Tuning a minibinder against an archaeal exosome protein

The target was an exosome protein from Hadesarchaea archaeon: MSRMKRIVDNLEVTVFAHATENENKVLKCLQVVLPENIGVEKNLLRGHYGNPITKFFGKCHGKKAQSCLDDLIRKMSREDLKSLIENLKNKFDSSCHLYLRLSKQEAYEGKVKLSEGDDVIHVKVKVLARPAKVENATRIIRNYLLGVSGCVEKEEDT

The starting design was a minibinder of 74 residues: NIARALREAISKVKDPEVKQQLKEYRTVEYTNKEEIKKAIRIARKLLRKVKRQKNPSKKAIRALRRYIRALKSQ

This is the structural model for those sequences.
């Protein structure tokens, strides 16, 4: 409910399309995370056997990055939000980046679903922590997620 | 073995591109010396890429080194 201060510096999204996939469909799943007006970079990679793999990459900064994160978390189920909070420490690198992985399959249907699978959308979020330590970034994100959870759920009995 | 070391390297690497390139090696069959040499060459390239990152993950580096060692022992 209340608008918290901005906690995100930037947000990046990466998704891969294999040779057997429709590139337009894969590109469209990025839109679950990034609005259509954000530019997307396309790069060609090759697997061991020379098979083409297309990388789609987009990023945004500042208020747009915060808004993208807000929208993403708002679409997340309560079950996934709880799981994310419980496993939050494992989602950071030492540079205060939060890594989320989303199901490509669910994203084709406009849904946000956390995934531990192979075929995922990669979301990388630079957290504004002062000092810039992982412990601080983790605390900031935990408090943010708990705030969203409290705004959505009914008041607990005391 | 090679498959276990590869799975560990995939797990420890956070960079999506490096992770994806490692995943491409899950289905490679090492039936001859040239396939092993190619896998070693690529794995070393990926290790260098990880080591050049700001604040590189020690766990990712160790996992990639173990994967390379497993390939060389084949």
């Amino acid at each position: 409910m209340s608008r918290m201060k901005r906690i995100v510096d930037n947000l990046e999204v990466t998704v891969f399309a294999h040779a057997t996939e429709n590139e337009n469909k894969v590109l469209k799943c990025l839109q679950v995370v990034l609005p259509e007006n954000i530019g997307v970079e396309k790069n060609l990679l090759r697997g061991h056997y020379g098979n083409p793999i297309t990388k789609f990459f987009g990023k945004c900064h500042g208020k747009k990055a915060q808004s993208c994160l807000d929208d993403l978390i708002r679409k997340m189920s309560r079950e996934d939000l709880k799981s994310l909070i419980e496993n939050l420490k494992n989602k950071f690198d030492s540079s205060c980046h939060l890594y989320l992985r989303l199901s490509k399959q669910e994203a084709y249907e406009g849904k946000v679903k956390l995934s531990e699978g192979d075929d995922v959308i990669h979301v990388k979020v630079k957290v504004l922590a002062r000092p810039a330590k992982v412990e601080n970034a983790t605390r900031i994100i935990r408090n943010y997620l708990l705030g969203v959870s409290g705004c959505v759920e009914k008041e607990e009995d005391t | 073995n090679i498959a276990r070391a590869l799975r560990e390297a995939i797990s420890k690497v956070k960079d999506p591109e490096v992770k994806q390139q490692l995943k491409e090696y899950r289905t490679v069959e090492y039936t001859n010396k040239e396939e092993i040499k190619k896998a070693i060459r690529i794995a070393r390239k990926l290790l260098r890429k990880v080591k050049r990152q700001k604040n590189p993950s020690k766990k990712a580096i160790r996992a990639l080194r173990r994967y390379i060692r497993a390939l060389k022992s084949q």

The site spread across the target's strands, including F16, K55 and Y99, and the loops bearing H48, D93 and D118. The binder met it with its second helix, nearby loops and part of its third helix. Every structure here was computed, as was every verdict on binding, and nothing was measured. Each trial was compared with the baseline, the best design up to that point.

Trial 1 was R26->H/E35->Q. Binder R26, in the second helix, had formed a salt bridge with target D118, and E35, in the third, had hydrogen-bonded to target H48. Computed binding went down sharply, and the binder could not be placed reliably. Losing the salt bridge may have mattered, but the two substitutions could not be told apart.

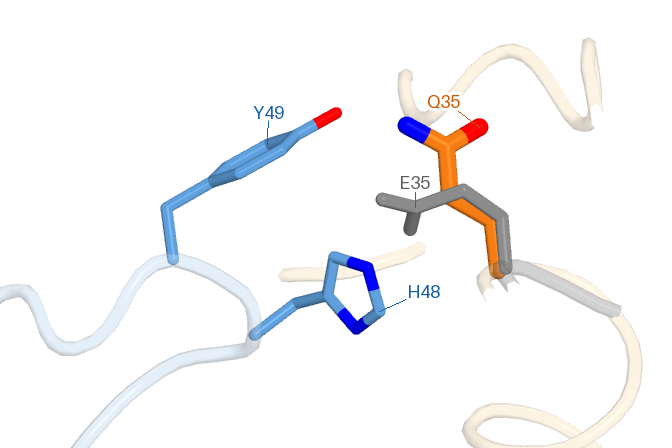
E35->Q laid onto the earlier pose near target H48 and Y49, with the old side chain gray, the new one orange and target residues blue. Dashes in these pictures mark polar contacts in a single prediction; the text goes by what most predictions agree on, which may be fewer bonds.

Trial 2 made the substitution K54->R in a binder loop, where the lysine only grazed target S95. It was predicted to be harmless, and the baseline stayed. The arginine found no lasting partner, so this peripheral position probably contributed little.

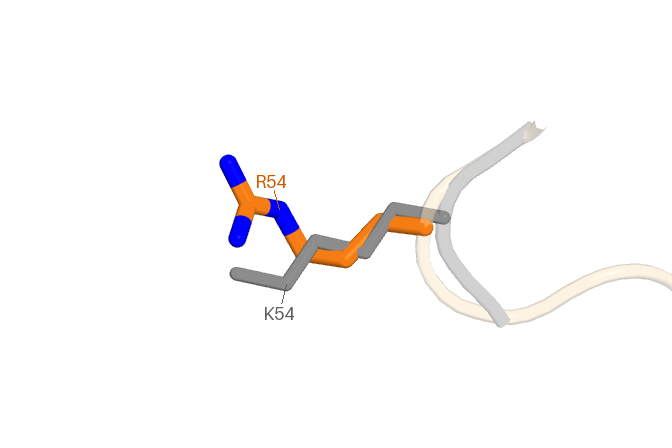
K54->R, with no target residue near enough to draw.

Trial 3 was E24->I, in the second helix. The glutamate had rested against target G47 and I53 and hydrogen-bonded to N51. The variant was far inferior by the score, with no dependable bound structure. Isoleucine cannot hydrogen-bond through its side chain, which suggested that this spot needed more than packing.

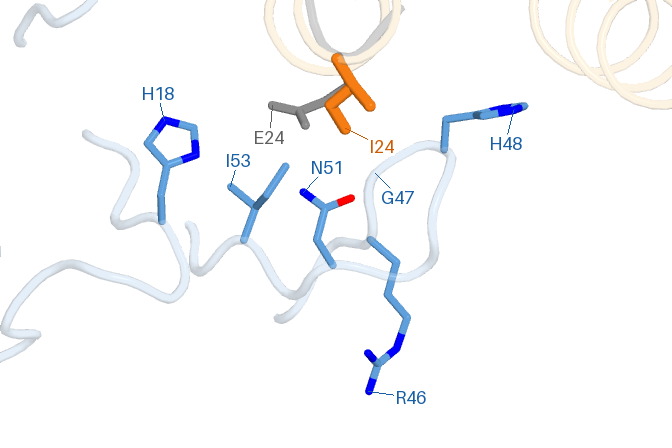
E24->I laid onto the earlier pose among target H18, G47, N51 and I53.

Trial 4 combined K14->F/K23->Q. The binder's loop residue K14 had lain against target D93 and Y99 and hydrogen-bonded to the backbone of N90, while K23, in the second helix, had bonded to the backbone of target D118. Computed binding went up, and both substitutions entered the baseline. F14 gave up the N90 bond but packed against F92 as well as D93 and Y99, and Q23 touched and hydrogen-bonded to D118. A ring plausibly suited those aromatic neighbors, though this trial could not divide the credit.

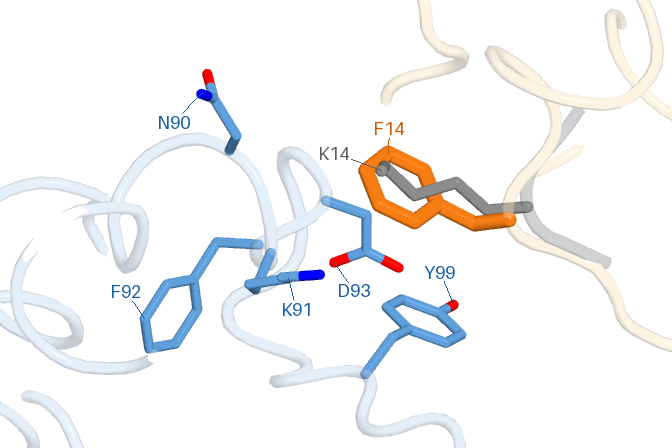
K14->F beside target N90, F92, D93 and Y99.

Trial 5 was E17->Y, near the start of the second helix, where the glutamate had leaned on target L45 and formed a salt bridge with target K55. This was predicted to be very harmful, and no trustworthy placement emerged. A neutral ring presumably could not stand in for the charge pair.

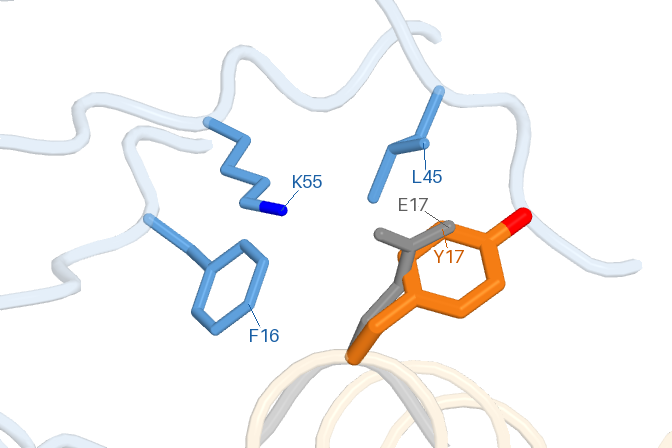
E17->Y laid onto the earlier pose near target F16, L45 and K55.

Trial 6 made E35->F/K38->F in the third helix. Both old residues had touched target H48, and K38 had also hydrogen-bonded to its backbone. Computed binding fell steeply. F35 now lay against target Y49 and F38 against H48, but the backbone bond was gone. This loop seemed to prefer polar partners at one or both positions.

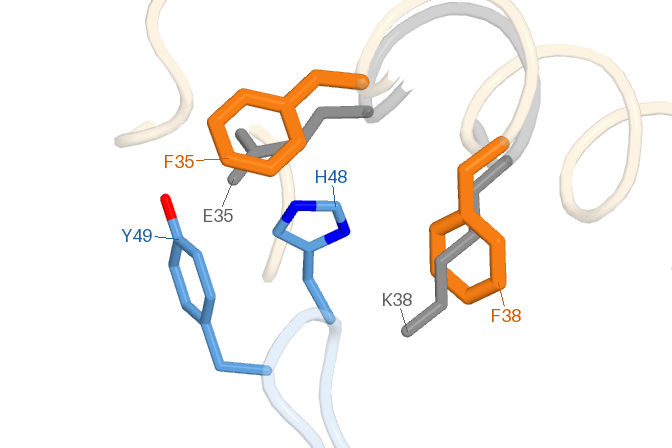
E35->F/K38->F beside target H48 and Y49.

Trial 7 was F14->Y, adding a hydroxyl to the ring that sat against target F92, D93 and Y99. By the score, it was inferior. Tyrosine kept that packing and even hydrogen-bonded to the backbone of F92, while binder Q23 lost its bond to D118. Perhaps the hydroxyl was awkward to accommodate, but the local contacts did not explain the decline.

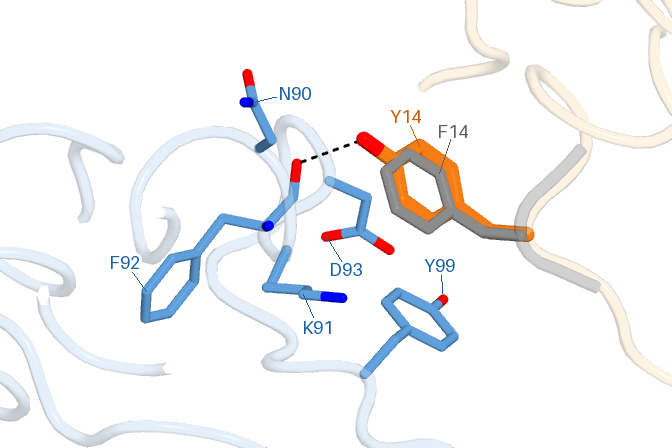
F14->Y among target F92, D93 and Y99.

Trial 8, F14->V, exchanged that same ring for a small branched side chain. Computed binding went down. Valine touched only target Y99, probably because it was too short to reach F92 and D93.

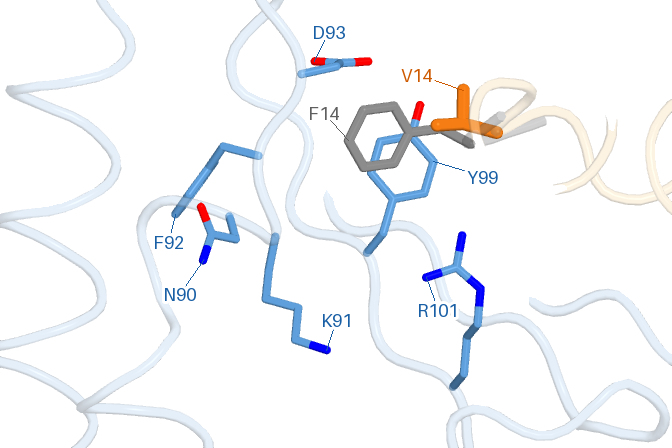
F14->V near target F92, D93, Y99 and R101.

Trial 9 paired Q23->R/N55->F. Binder Q23 had touched and hydrogen-bonded to target D118, and the binder's loop residue N55 had rested on target S94. The pair was predicted to be strongly harmful. Yet R23 formed a salt bridge with D118, and F55 lay against S95 while its backbone bonded to S94. These reasonable-looking contacts left the loss unexplained.

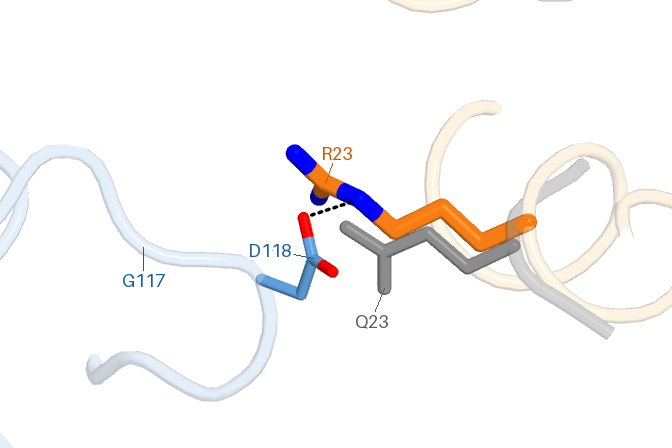
Q23->R beside target G117 and D118.

Trial 10 was E17->K, reversing the charge of the residue that touched target L45 and paired with target K55. Computed binding dropped a long way, and the binder's position became uncertain. Lysine facing lysine would likely turn attraction into repulsion.

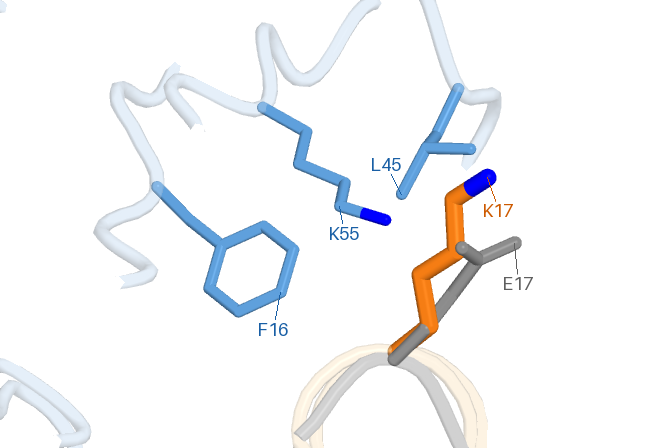
E17->K laid onto the earlier pose near target F16, L45 and K55.

Trial 11 made R26->K, where the arginine had packed against target D118 and formed a salt bridge with it. The substitution was predicted to be helpful and was carried into the baseline. Lysine kept both interactions, while binder Q23 moved its hydrogen bond to the backbone of D118. The slimmer side chain may have fitted better there, though such similar contacts gave no clear reason.

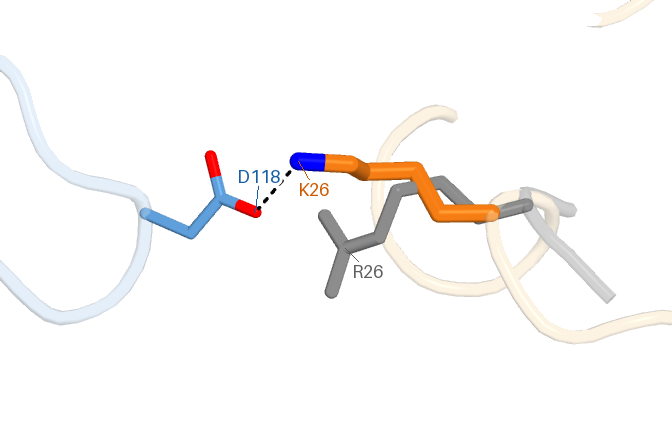
R26->K beside target D118.

Trial 12 was E24->H/K26->P. In the baseline, binder E24 hydrogen-bonded to target H18 and N51 and touched G47 and I53, while K26 paired with target D118. The result was far inferior by the score, and no bound arrangement was convincing. Both charges had gone, and proline can distort a helix, so either substitution could have been responsible.

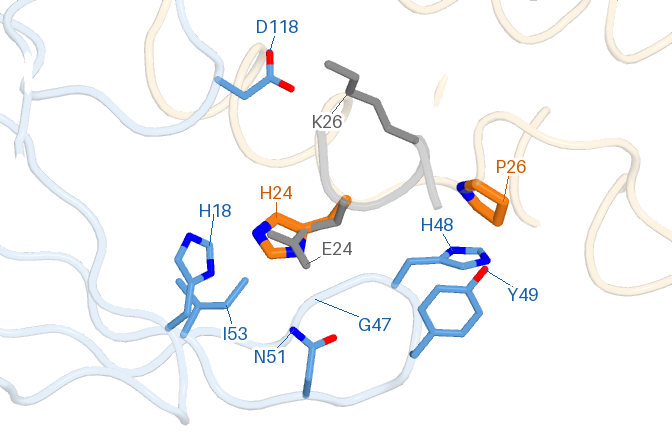
E24->H/K26->P near target H18, N51, I53 and D118.

Trial 13, F14->I, put a branched aliphatic residue where the ring had met target F92, D93 and Y99. Computed binding went down heavily. Like valine, isoleucine reached only Y99, suggesting that a flat ring mattered more than hydrophobicity alone. The contacts did not show why its penalty was larger.

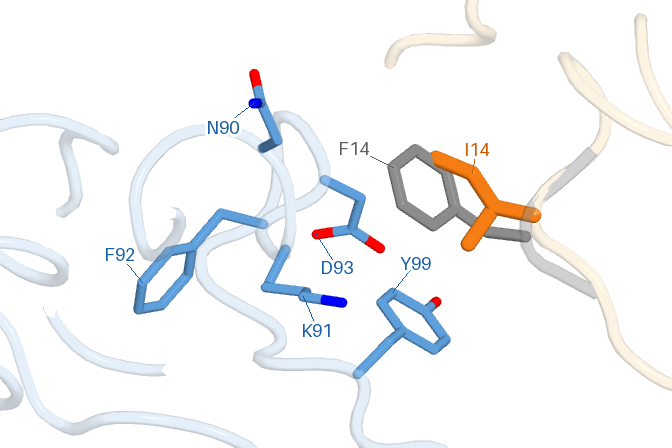
F14->I near target F92, D93 and Y99.

Trial 14 combined E24->L/V28->I. Binder E24 had bonded to target H18 and N51, and V28, in the loop after the second helix, had rested on target H48 and Y49. This was predicted to be very harmful, and the complex could not be modelled with confidence. Losing the glutamate's hydrogen bonds was a likely cause, although V28->I was never tested alone.

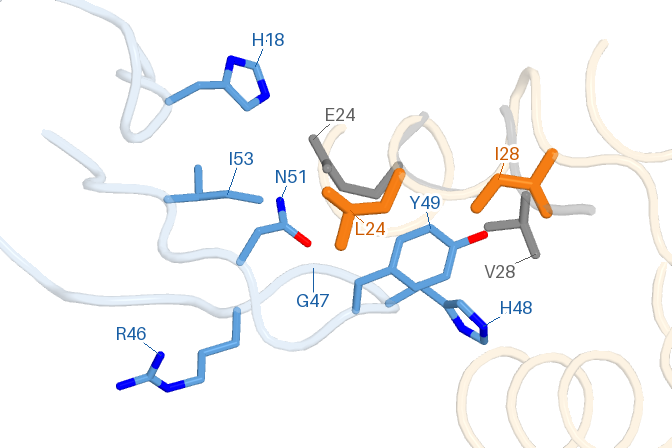
E24->L/V28->I laid onto the earlier pose near target H18, H48, Y49 and N51.

Trial 15 was F14->T/Y25->R. Binder F14 had covered target F92, D93 and Y99, and Y25, in the second helix, had stacked up against and hydrogen-bonded to target H48. Computed binding plunged. The binder sat differently, and neither new residue held a consistent contact. Removing aromatic anchors from separate parts of the site probably undid the original fit.

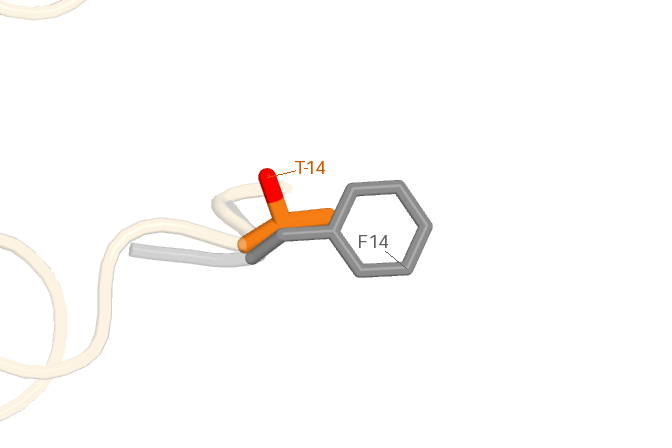
F14->T with the old binder laid onto the new pose and no target residue near enough to draw.

Trial 16 made E24->Q/E35->K. Binder E24 had hydrogen-bonded to target H18 and N51, and E35 to target H48. The score rated the variant far inferior. Q24 still touched G47 and I53 but bonded to the backbone of H48 instead, and K35 found no stable partner. Even a close mimic had not reproduced the bonds of E24, though the charge reversal at 35 may have shared the blame.

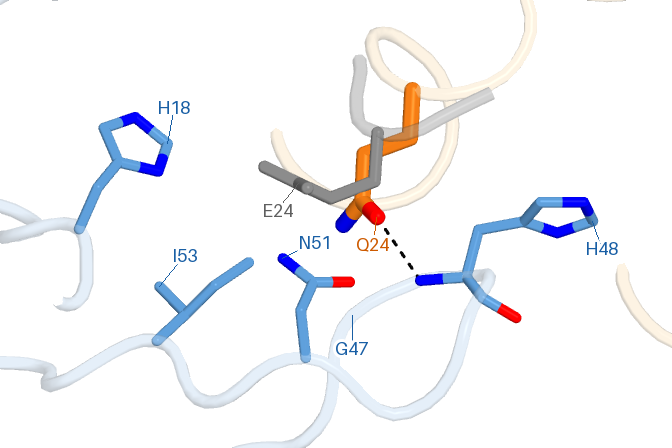
E24->Q among target H18, G47, H48, N51 and I53.

Trial 17 was E17->S, shortening the side chain that met target L45 and K55. Computed binding went far down. The binder shifted, S17 lay against target D93, E24 lost its bond to N51, and V28 left Y49. Together with the tyrosine and lysine results, this suggested that the salt bridge helped hold the whole helix in place.

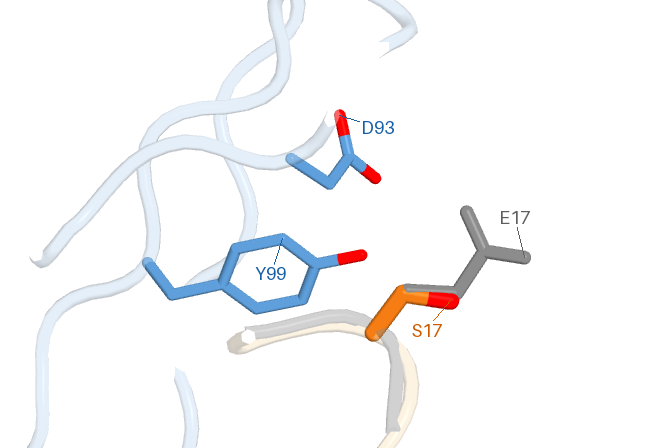
E17->S near target D93 and Y99, with the old binder laid onto the new pose.

Trial 18 paired Q20->N/Q23->K in the second helix. Binder Q20 had rested on target F16, and Q23 had touched target D118 and bonded to its backbone. The prediction was for substantial harm. N20 still reached F16, and K23 gained a salt bridge with D118 and a bond to the backbone of G117. However, binder E24 lost G47 and N51, and K26 no longer packed against D118. Those neighboring losses may have outweighed the new charge pair.

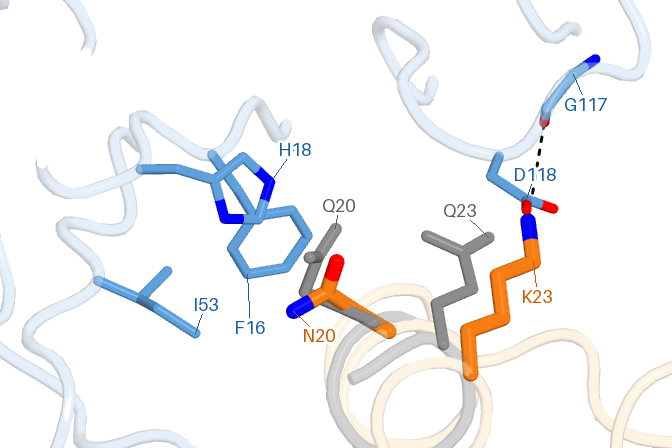
Q20->N/Q23->K near target F16, G117 and D118.

Trial 19 applied K54->R to the current baseline, whose lysine just brushed target S95. Computed binding was essentially unchanged, and the substitution was not kept. R54 hydrogen-bonded to S95 through its backbone, apparently to little effect.

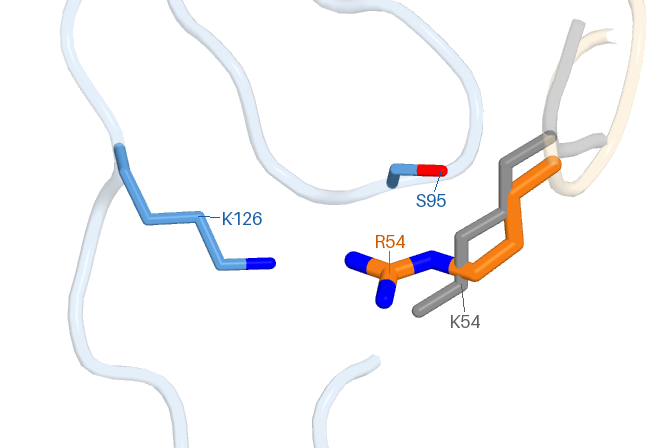
K54->R near target S95 and K126.

The best design overall came from trial 11 and carried K14->F/K23->Q/R26->K. It was far superior to the start by the score, with a confidently predicted interface.

Its sequence was: NIARALREAISKVFDPEVKQQLQEYKTVEYTNKEEIKKAIRIARKLLRKVKRQKNPSKKAIRALRRYIRALKSQ

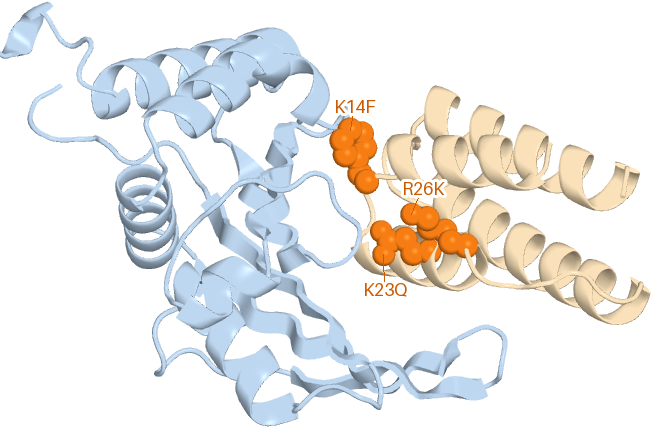
The final complex, with the target pale blue, the binder pale orange and the side chains that differ from the start as orange spheres.

So what did this target want? The predictions favored phenylalanine at binder position 14, spread across target F92, D93 and Y99, over tyrosine or branched residues. They favored glutamate at 17, paired with target K55, and at 24, bonded to target H18 and N51. Every variant replacing either glutamate scored far lower. Beside target D118, they favored lysine over arginine at 26, along with glutamine at 23, although position 23 was never changed alone.

The preferred design also kept binder P16 and Q20 against target F16, and Y25, V28, E35 and K38 around target H48, though these were untested or changed only in pairs. Binder position 54 accepted either lysine or arginine. The predictions argued against trading polar contacts for hydrophobic bulk, and against assuming that an extra salt bridge or hydrogen bond makes a better design.